# Substitutions in a minibinder against a Lysinibacillus DUF5082 protein

Target, a DUF5082 domain-containing protein (possibly a single domain of it): MGEQKYSEHYSQLWDISNTLIEMEIALKKATYIQQEVFSEYFGKLNIRNDKETQQYVIWDYDRYDVFSQIVVDNLNVISNKLAELDQMVSVSMDAAKKEGKHFD

Starting minibinder, 73 residues: DDDDDKIFKEAIEKIKNAKNEPDLIGALLGLLAVLADRVIKFFKDNEDPSDADEKVEKKFDKLKEKLAKALSN

Here is the predicted structure of the unmutated complex.
């Protein structure tokens, strides 16, 4: 119950933690979808001498285009949060210097 | 793999259980290192050789250096 120990620097480090967790989630999403594209579209379909499979590849092309866009979207989340992290870490380091010790 | 999920869960538990700033910064360095390795691996496994993975790797190295400096204060 007595967990009211708070500092501005500690709160900033916690925000960095949450951002890292969001980046990991985006990476899992991108990885899962990319693996589905390789296993279900390219690795599963046999287009040689099978016109029905060839037409399925054409029919499903737009869906895998959307899958590729979702992968790119999640990579953009990672890139954007990486830029945010650089700023957040710099702010946390500046706060630590002001609080952090005449001992250094 | 399942080991990767365990490593992330353990890093998060270290963050939740940190009782002071050095422990929290140390836990953040651990989480950052695992995340960086996995992001770089994703680019290597799923993208042709381009400078994108090198630029991402450099940004993660910069963050690691900044957090390590915070520990040495």
């Amino acid at each position: 119950m007595g967990e009211q120990k708070y500092s501005e620097h500690y709160s900033q480090l916690w925000d960095i933690s949450n951002t890292l967790i969001e980046m990991e989630i985006a990476l899992k999403k991108a990885t899962y979808i990319q693996q589905e594209v390789f296993s279900e579209y390219f690795g599963k379909l046999n287009i040689r001498n099978d016109k029905e499979t060839q037409q399925y590849v054409i029919w499903d092309y737009d869906r895998y285009d959307v899958f590729s866009q979702i992968v790119v979207d999640n990579l953009n989340v990672i890139s954007n949060k990486l830029a945010e992290l650089d700023q957040m870490v710099s702010v946390s380091m500046d706060a630590a210097k002001k609080e952090g010790k005449h001992f250094d | 793999d399942d080991d990767d999920d365990k490593i992330f869960k353990e890093a998060i538990e270290k963050i939740k259980n940190a009782k002071n700033e050095p422990d929290l910064i140390g836990a953040l360095l651990g989480l950052l290192a695992v995340l960086a390795d996995r992001v770089i691996k994703f680019f290597k496994d799923n993208e042709d050789p381009s400078d994108a993975d090198e630029k991402v790797e450099k940004k993660f190295d910069k963050l690691k250096e900044k957090l390590a400096k915070a520990l040495s204060n």

The target site was helical and largely hydrophobic. Binder helix 1 lay against target Trp14, Ser17, Ile21 and Glu24. Helix 2 ran from target His9 past Leu13, Leu20 and Leu27 to Gln34 and Leu75, while helix 3 covered the target from Leu82 to Met93. All structures and binding effects described here, however plausible, were computed and not measured.

Each variant was made from the running best and compared with it. Substitutions always refer to the binder.

## The target's Leu13 and Leu82 patches

Taken alone, the I25L variant was predicted to bind about as tightly as the running best. On helix 2, either isomer rested against target Leu13, suggesting that this contact tolerated both branching patterns. Elsewhere, binder Asn46 gained a hydrogen bond to target Gln34 and binder Asn73 met target Phe103, without evident benefit. The starting design was retained.

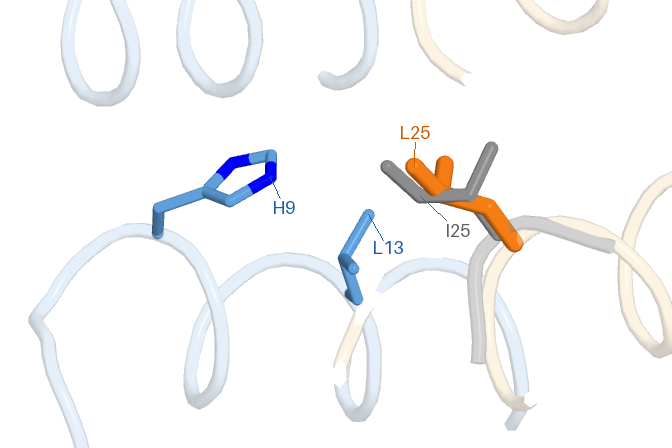
I25L beside target His9 and Leu13, with the old side chain gray, the new one orange and target residues blue. These views use one predicted model apiece and draw its polar contacts as dashes; a bond that most other predictions lack is treated as absent in the text.

The V56I change seemed to help predicted binding, and it was carried forward. Both side chains only grazed target Leu82 from helix 3. The extra methylene may have filled space beside this hydrophobic residue, although the contacts showed no clear difference.

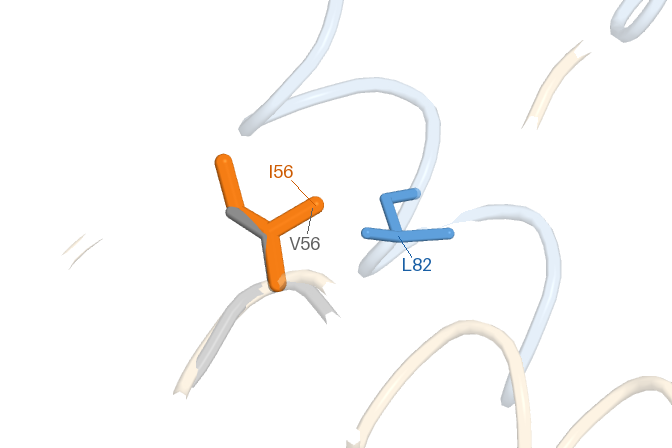
V56I beside target Leu82.

On helices 1 and 3, D4E+K59R strengthened predicted binding and became the running best. Neither acid at position 4 made a persistent target contact. Binder Lys59 had leaned on target Leu82; arginine kept that contact and added hydrogen bonds to target Ser79, including its backbone, while binder Leu63 lost contact with target Asp86. A long side chain ending in several hydrogen-bond donors plausibly suited this boundary between nonpolar and polar surface, but the two substitutions were not tested separately.

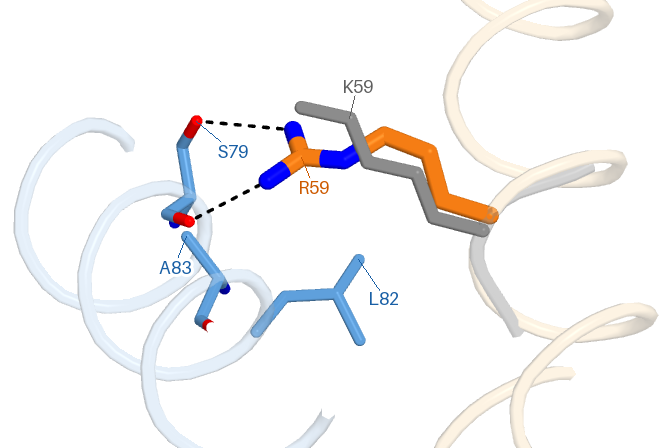
K59R with target Ser79, Leu82 and Ala83.

## The target's Val89 and the flanks of the site

Versus the running best, L67E was predicted to bind far worse and was discarded. Leu67 on helix 3 had lain against target Val89, whereas the glutamate variant could not be placed reliably on the target. A carboxylate there would probably have shed water without finding a compensating partner.

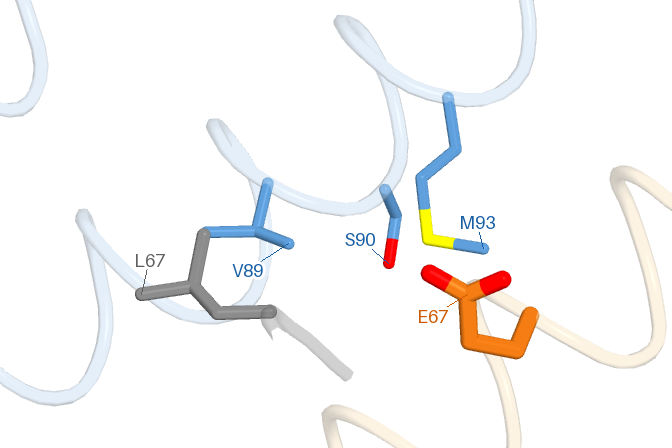
L67E, laid onto the earlier design's pose, with target Val89, Ser90 and Met93.

By itself, the I15V variant was expected to bind more tightly than the running best, and it was adopted. Ile15 on helix 1 had contacted target Trp14 and Ser17, while the smaller valine only brushed Ser17. Binder Arg38 also lost contact with target Leu27, and binder Lys62 lost a salt bridge to target Asp86. These losses did not explain the improvement.

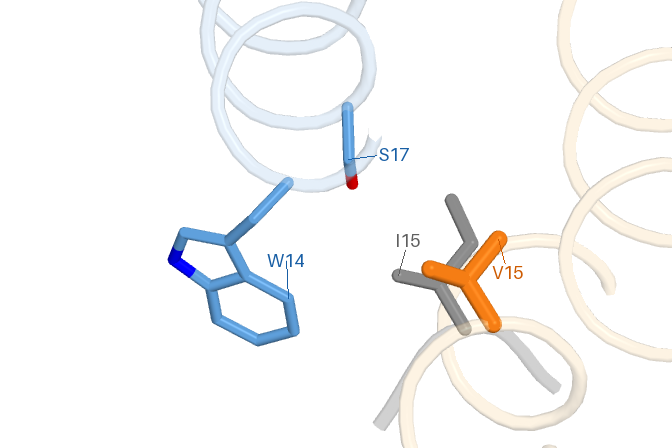
I15V with target Trp14 and Ser17.

The A52Q change seemed to hurt predicted binding severely and was not kept. Neither alanine nor glutamine at this helix 3 position engaged the target consistently. The contact between binder Leu67 and target Val89 disappeared, but nothing at position 52 accounted for so large an effect.

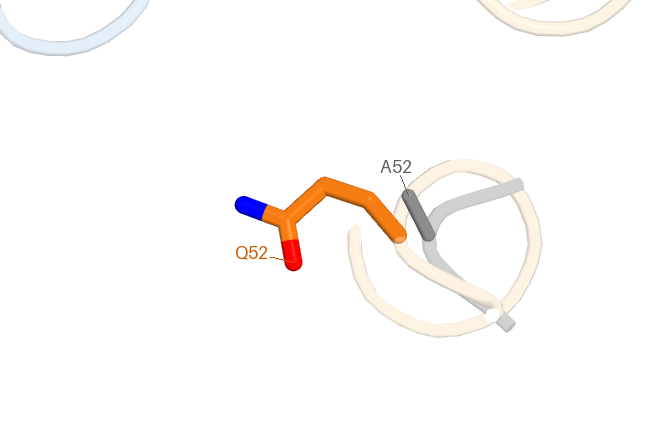
A52Q, with no target residue close enough to be drawn.

## The hydrophobic face and its polar borders

On helices 2 and 3, E21Q+L67A greatly weakened predicted binding and was rejected. In the running best, binder Glu21 hydrogen-bonded to target His9, touched Leu13 and formed a salt bridge with Lys101. The variant had no dependable binding geometry. Glutamine removed the charge, and alanine removed most of the side chain facing target Val89; either could have been responsible.

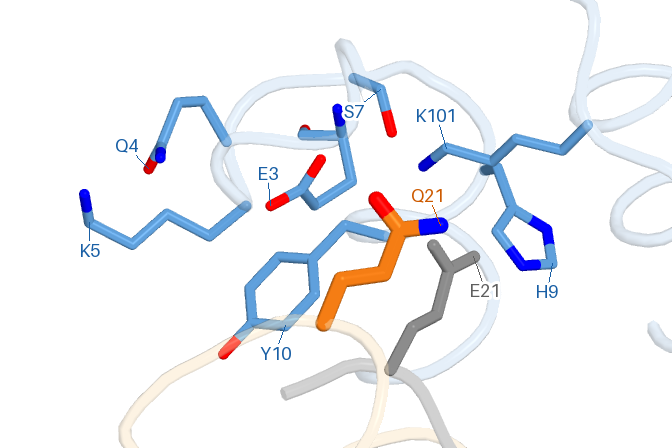
E21Q, laid onto the earlier design's pose, with target residues including His9, Tyr10 and Lys101.

Relative to the running best, L63E+S72H was modelled as binding far worse and was dropped. On helix 3, Leu63 had nestled against target Leu85 and Val89, whereas Ser72 had scarcely reached target Phe103. No convincing complex emerged. A negative charge on this nonpolar patch, near target Asp86, was the likelier cause, though the histidine could not be excluded.

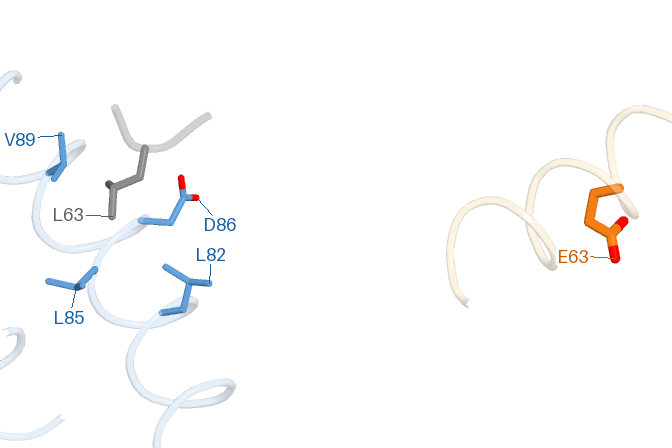
L63E, laid onto the earlier design's pose, with target Leu82, Leu85, Asp86 and Val89.

Taken together, F8M+L28F gave a variant expected to bind much less tightly than the running best, which was retained. Phe8 on helix 1 had covered target Ile21 and Glu24, and Leu28 on helix 2 had sat among target Leu13, Ile16 and Ser17. The variant's position on the target was uncertain. Both replacements were hydrophobic, so shape may have been the problem, through crowding at position 28, loss of the flat ring at position 8, or both.

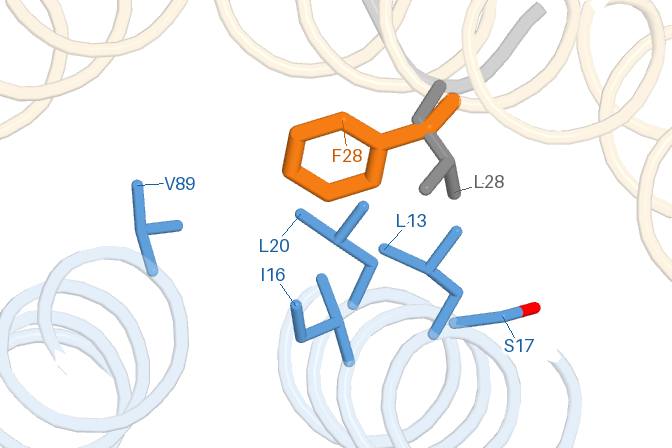
L28F with target Leu13, Ile16, Ser17, Leu20 and Val89.

The I12L+N46S change appeared to help predicted binding and became the running best. Leu12 on helix 1 preserved the contact with target Ile21. At position 46 on helix 2, the shorter serine only skimmed target Gln34, against which asparagine had rested. Leucine's greater helix propensity may have contributed, but the contacts gave no clear reason and neither substitution was isolated.

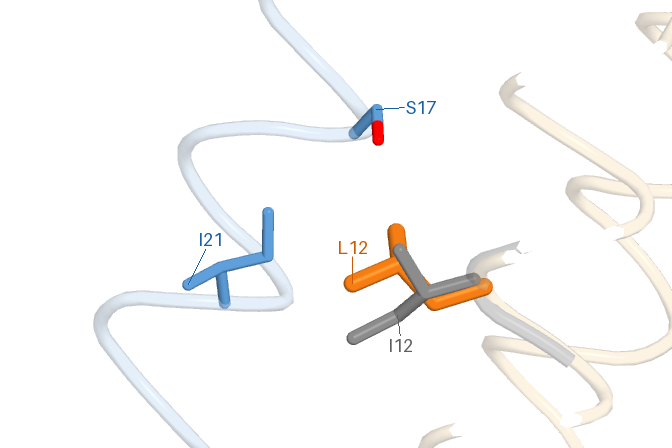
I12L with target Ser17 and Ile21.

Within helix 2, E21I+L31I sharply weakened predicted binding and was set aside, with no trustworthy complex obtained. Isoleucine could not reproduce the hydrogen bond from binder Glu21 to target His9. At position 31, branching closer to the backbone may also have disturbed the fit that leucine had made with target Leu20.

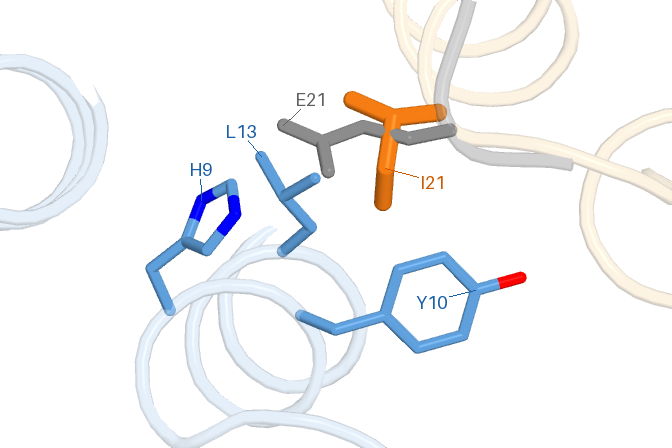
E21I, laid onto the earlier design's pose, with target His9, Tyr10 and Leu13.

Versus the running best, E21V+F43M was predicted to bind far worse and was not adopted. Its placement on the target was again unresolved. Valine could offer no hydrogen bond to target His9, and methionine replaced the helix 2 aromatic ring that had met target Leu75. Every variant replacing binder Glu21 had fared badly, suggesting that its carboxylate mattered, although each also carried a second substitution.

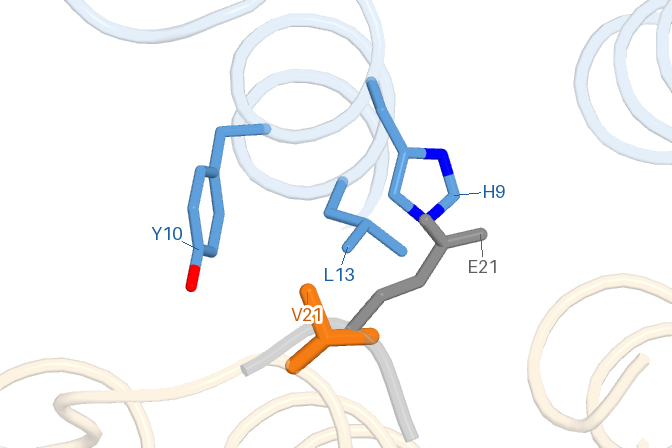
E21V with target His9, Tyr10 and Leu13.

## The interface rim and positions beyond it

Taken alone on the current background, A52Q was expected to bind about as tightly as the running best and was not kept. Position 52 still had no lasting target contact, and binder Leu67 again parted from target Val89. That loss was therefore a poor explanation for the earlier severe result, which may have reflected the background lacking I12L+N46S or variability in the prediction.

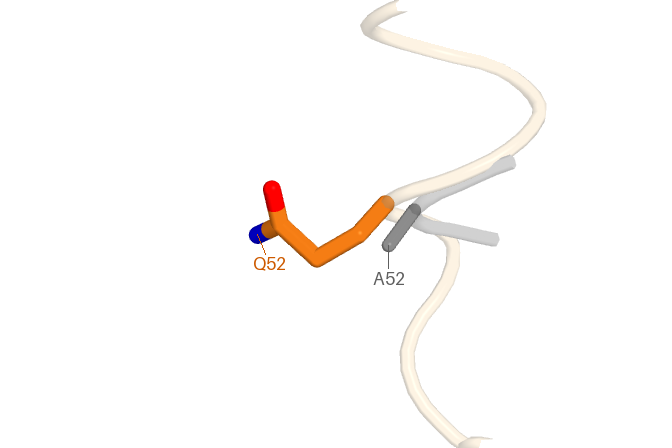
A52Q, with no target residue near enough to appear.

The R38M change seemed to do little to predicted binding, so arginine stayed. On helix 2, a salt bridge to target Glu24 was exchanged for a nonpolar contact with target Leu27, and the contact between binder Leu67 and target Val89 lapsed. With both acidic and hydrophobic surface in reach, the two chemistries may have offered comparable benefit.

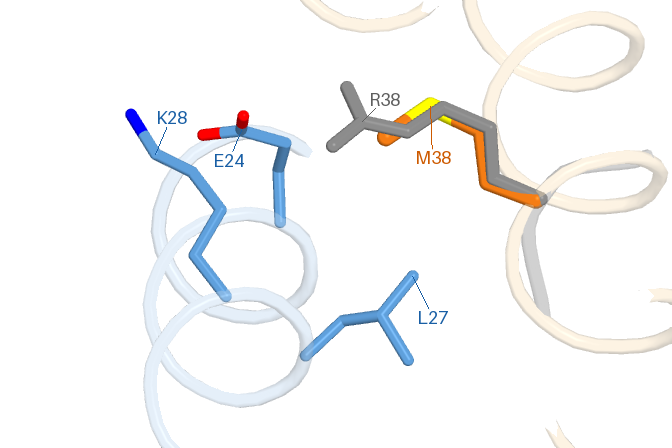
R38M with target Glu24, Leu27 and Lys28.

On helices 2 and 3, P22R+A52Q left predicted binding essentially as it was and was not carried forward. Neither position held a target contact before or after substitution, consistent with tolerance away from the interface.

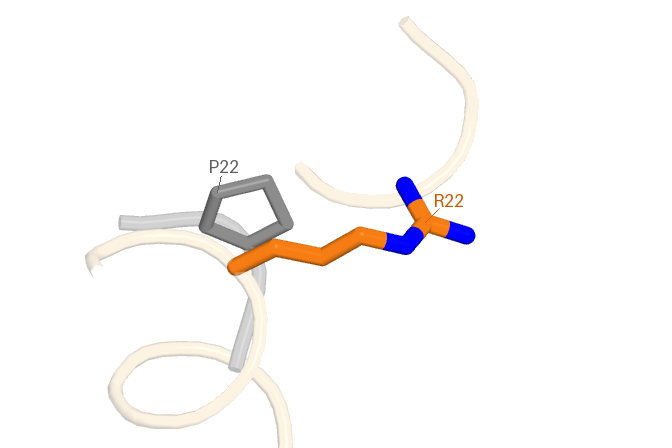
P22R, with no target residue within drawing range.

Against the running best, K16Q+A52Q was modelled as binding about equally well and was not adopted. Lysine and glutamine at position 16 on helix 1 each just reached target Trp14, while position 52 remained disengaged. The positive charge at position 16 appeared dispensable.

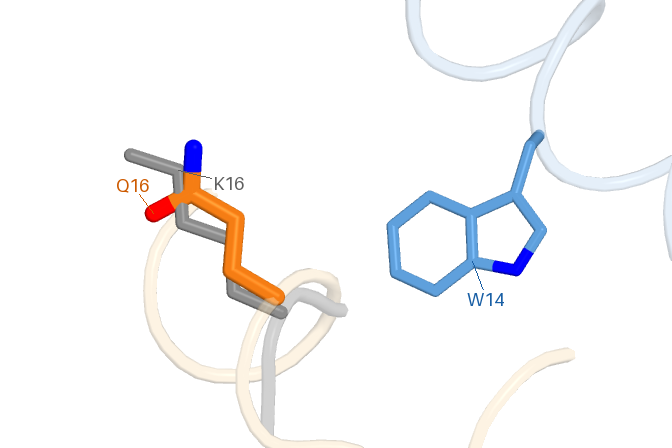
K16Q beside target Trp14.

On its own, the K16R variant was predicted to bind about as tightly as the running best, which stood. Arginine kept the glancing contact with target Trp14 and added one with Ile21, while binder Leu67 lost touch with target Val89. Such light contacts probably contributed little.

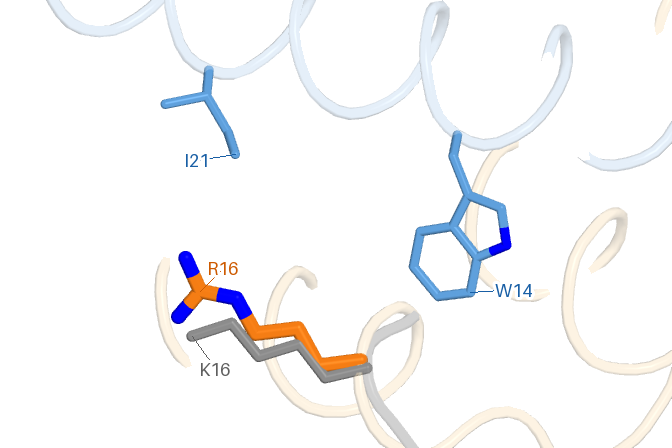
K16R with target Trp14 and Ile21.

## The assembled interface

The best design overall carried D4E+I12L+I15V+N46S+V56I+K59R. It was predicted to bind far better than the starting design, through a confidently modelled interface.

Its sequence: DDDEDKIFKEALEKVKNAKNEPDLIGALLGLLAVLADRVIKFFKDSEDPSDADEKIEKRFDKLKEKLAKALSN

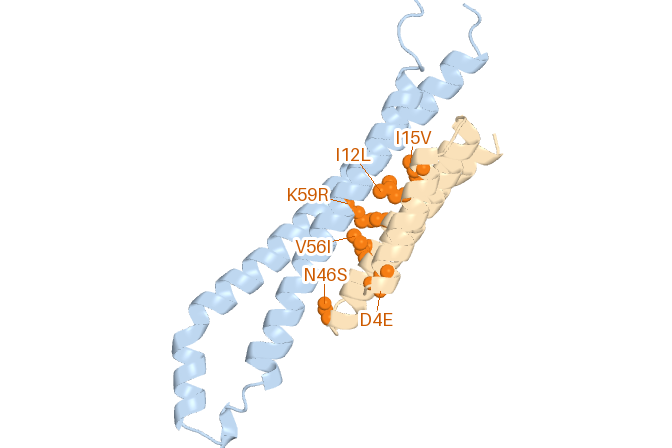
The final complex, with the target pale blue, the binder pale orange and side chains that differ from the start as orange spheres.

The predictions favored a continuous hydrophobic binder face. On helix 2, Leu24, Ile25 and Leu28 gathered around target Leu13, and Leu31, Leu32 and Leu35 around target Leu20. Binder Val39, Phe42 and Phe43 extended this face over target Leu27, Ile78 and Leu75. On helix 3, Ile56 and Phe60 met target Leu82, and Leu63 and Leu67 met target Val89. Helix 1 supplied Phe8 against target Glu24, leucine at 12 against Ile21, and the compact valine at 15 against Trp14.

At the borders, the favored design had polar groups matched to nearby partners: binder Glu21 with target His9, Arg59 with Ser79, and Lys66 with Asp86 and Ser90. Binder position 25 tolerated leucine, 38 accepted methionine, and 16 took any of the long polar side chains tried, whereas glutamine at 52 never helped.

The predictions argued most directly against an acid at binder position 67. With less certainty, because the substitutions came in pairs, they also disfavored an acid at 63, alanine at 67, an aromatic ring at 28, isoleucine at 31, methionine in place of Phe8 or Phe43, and loss of the carboxylate at 21.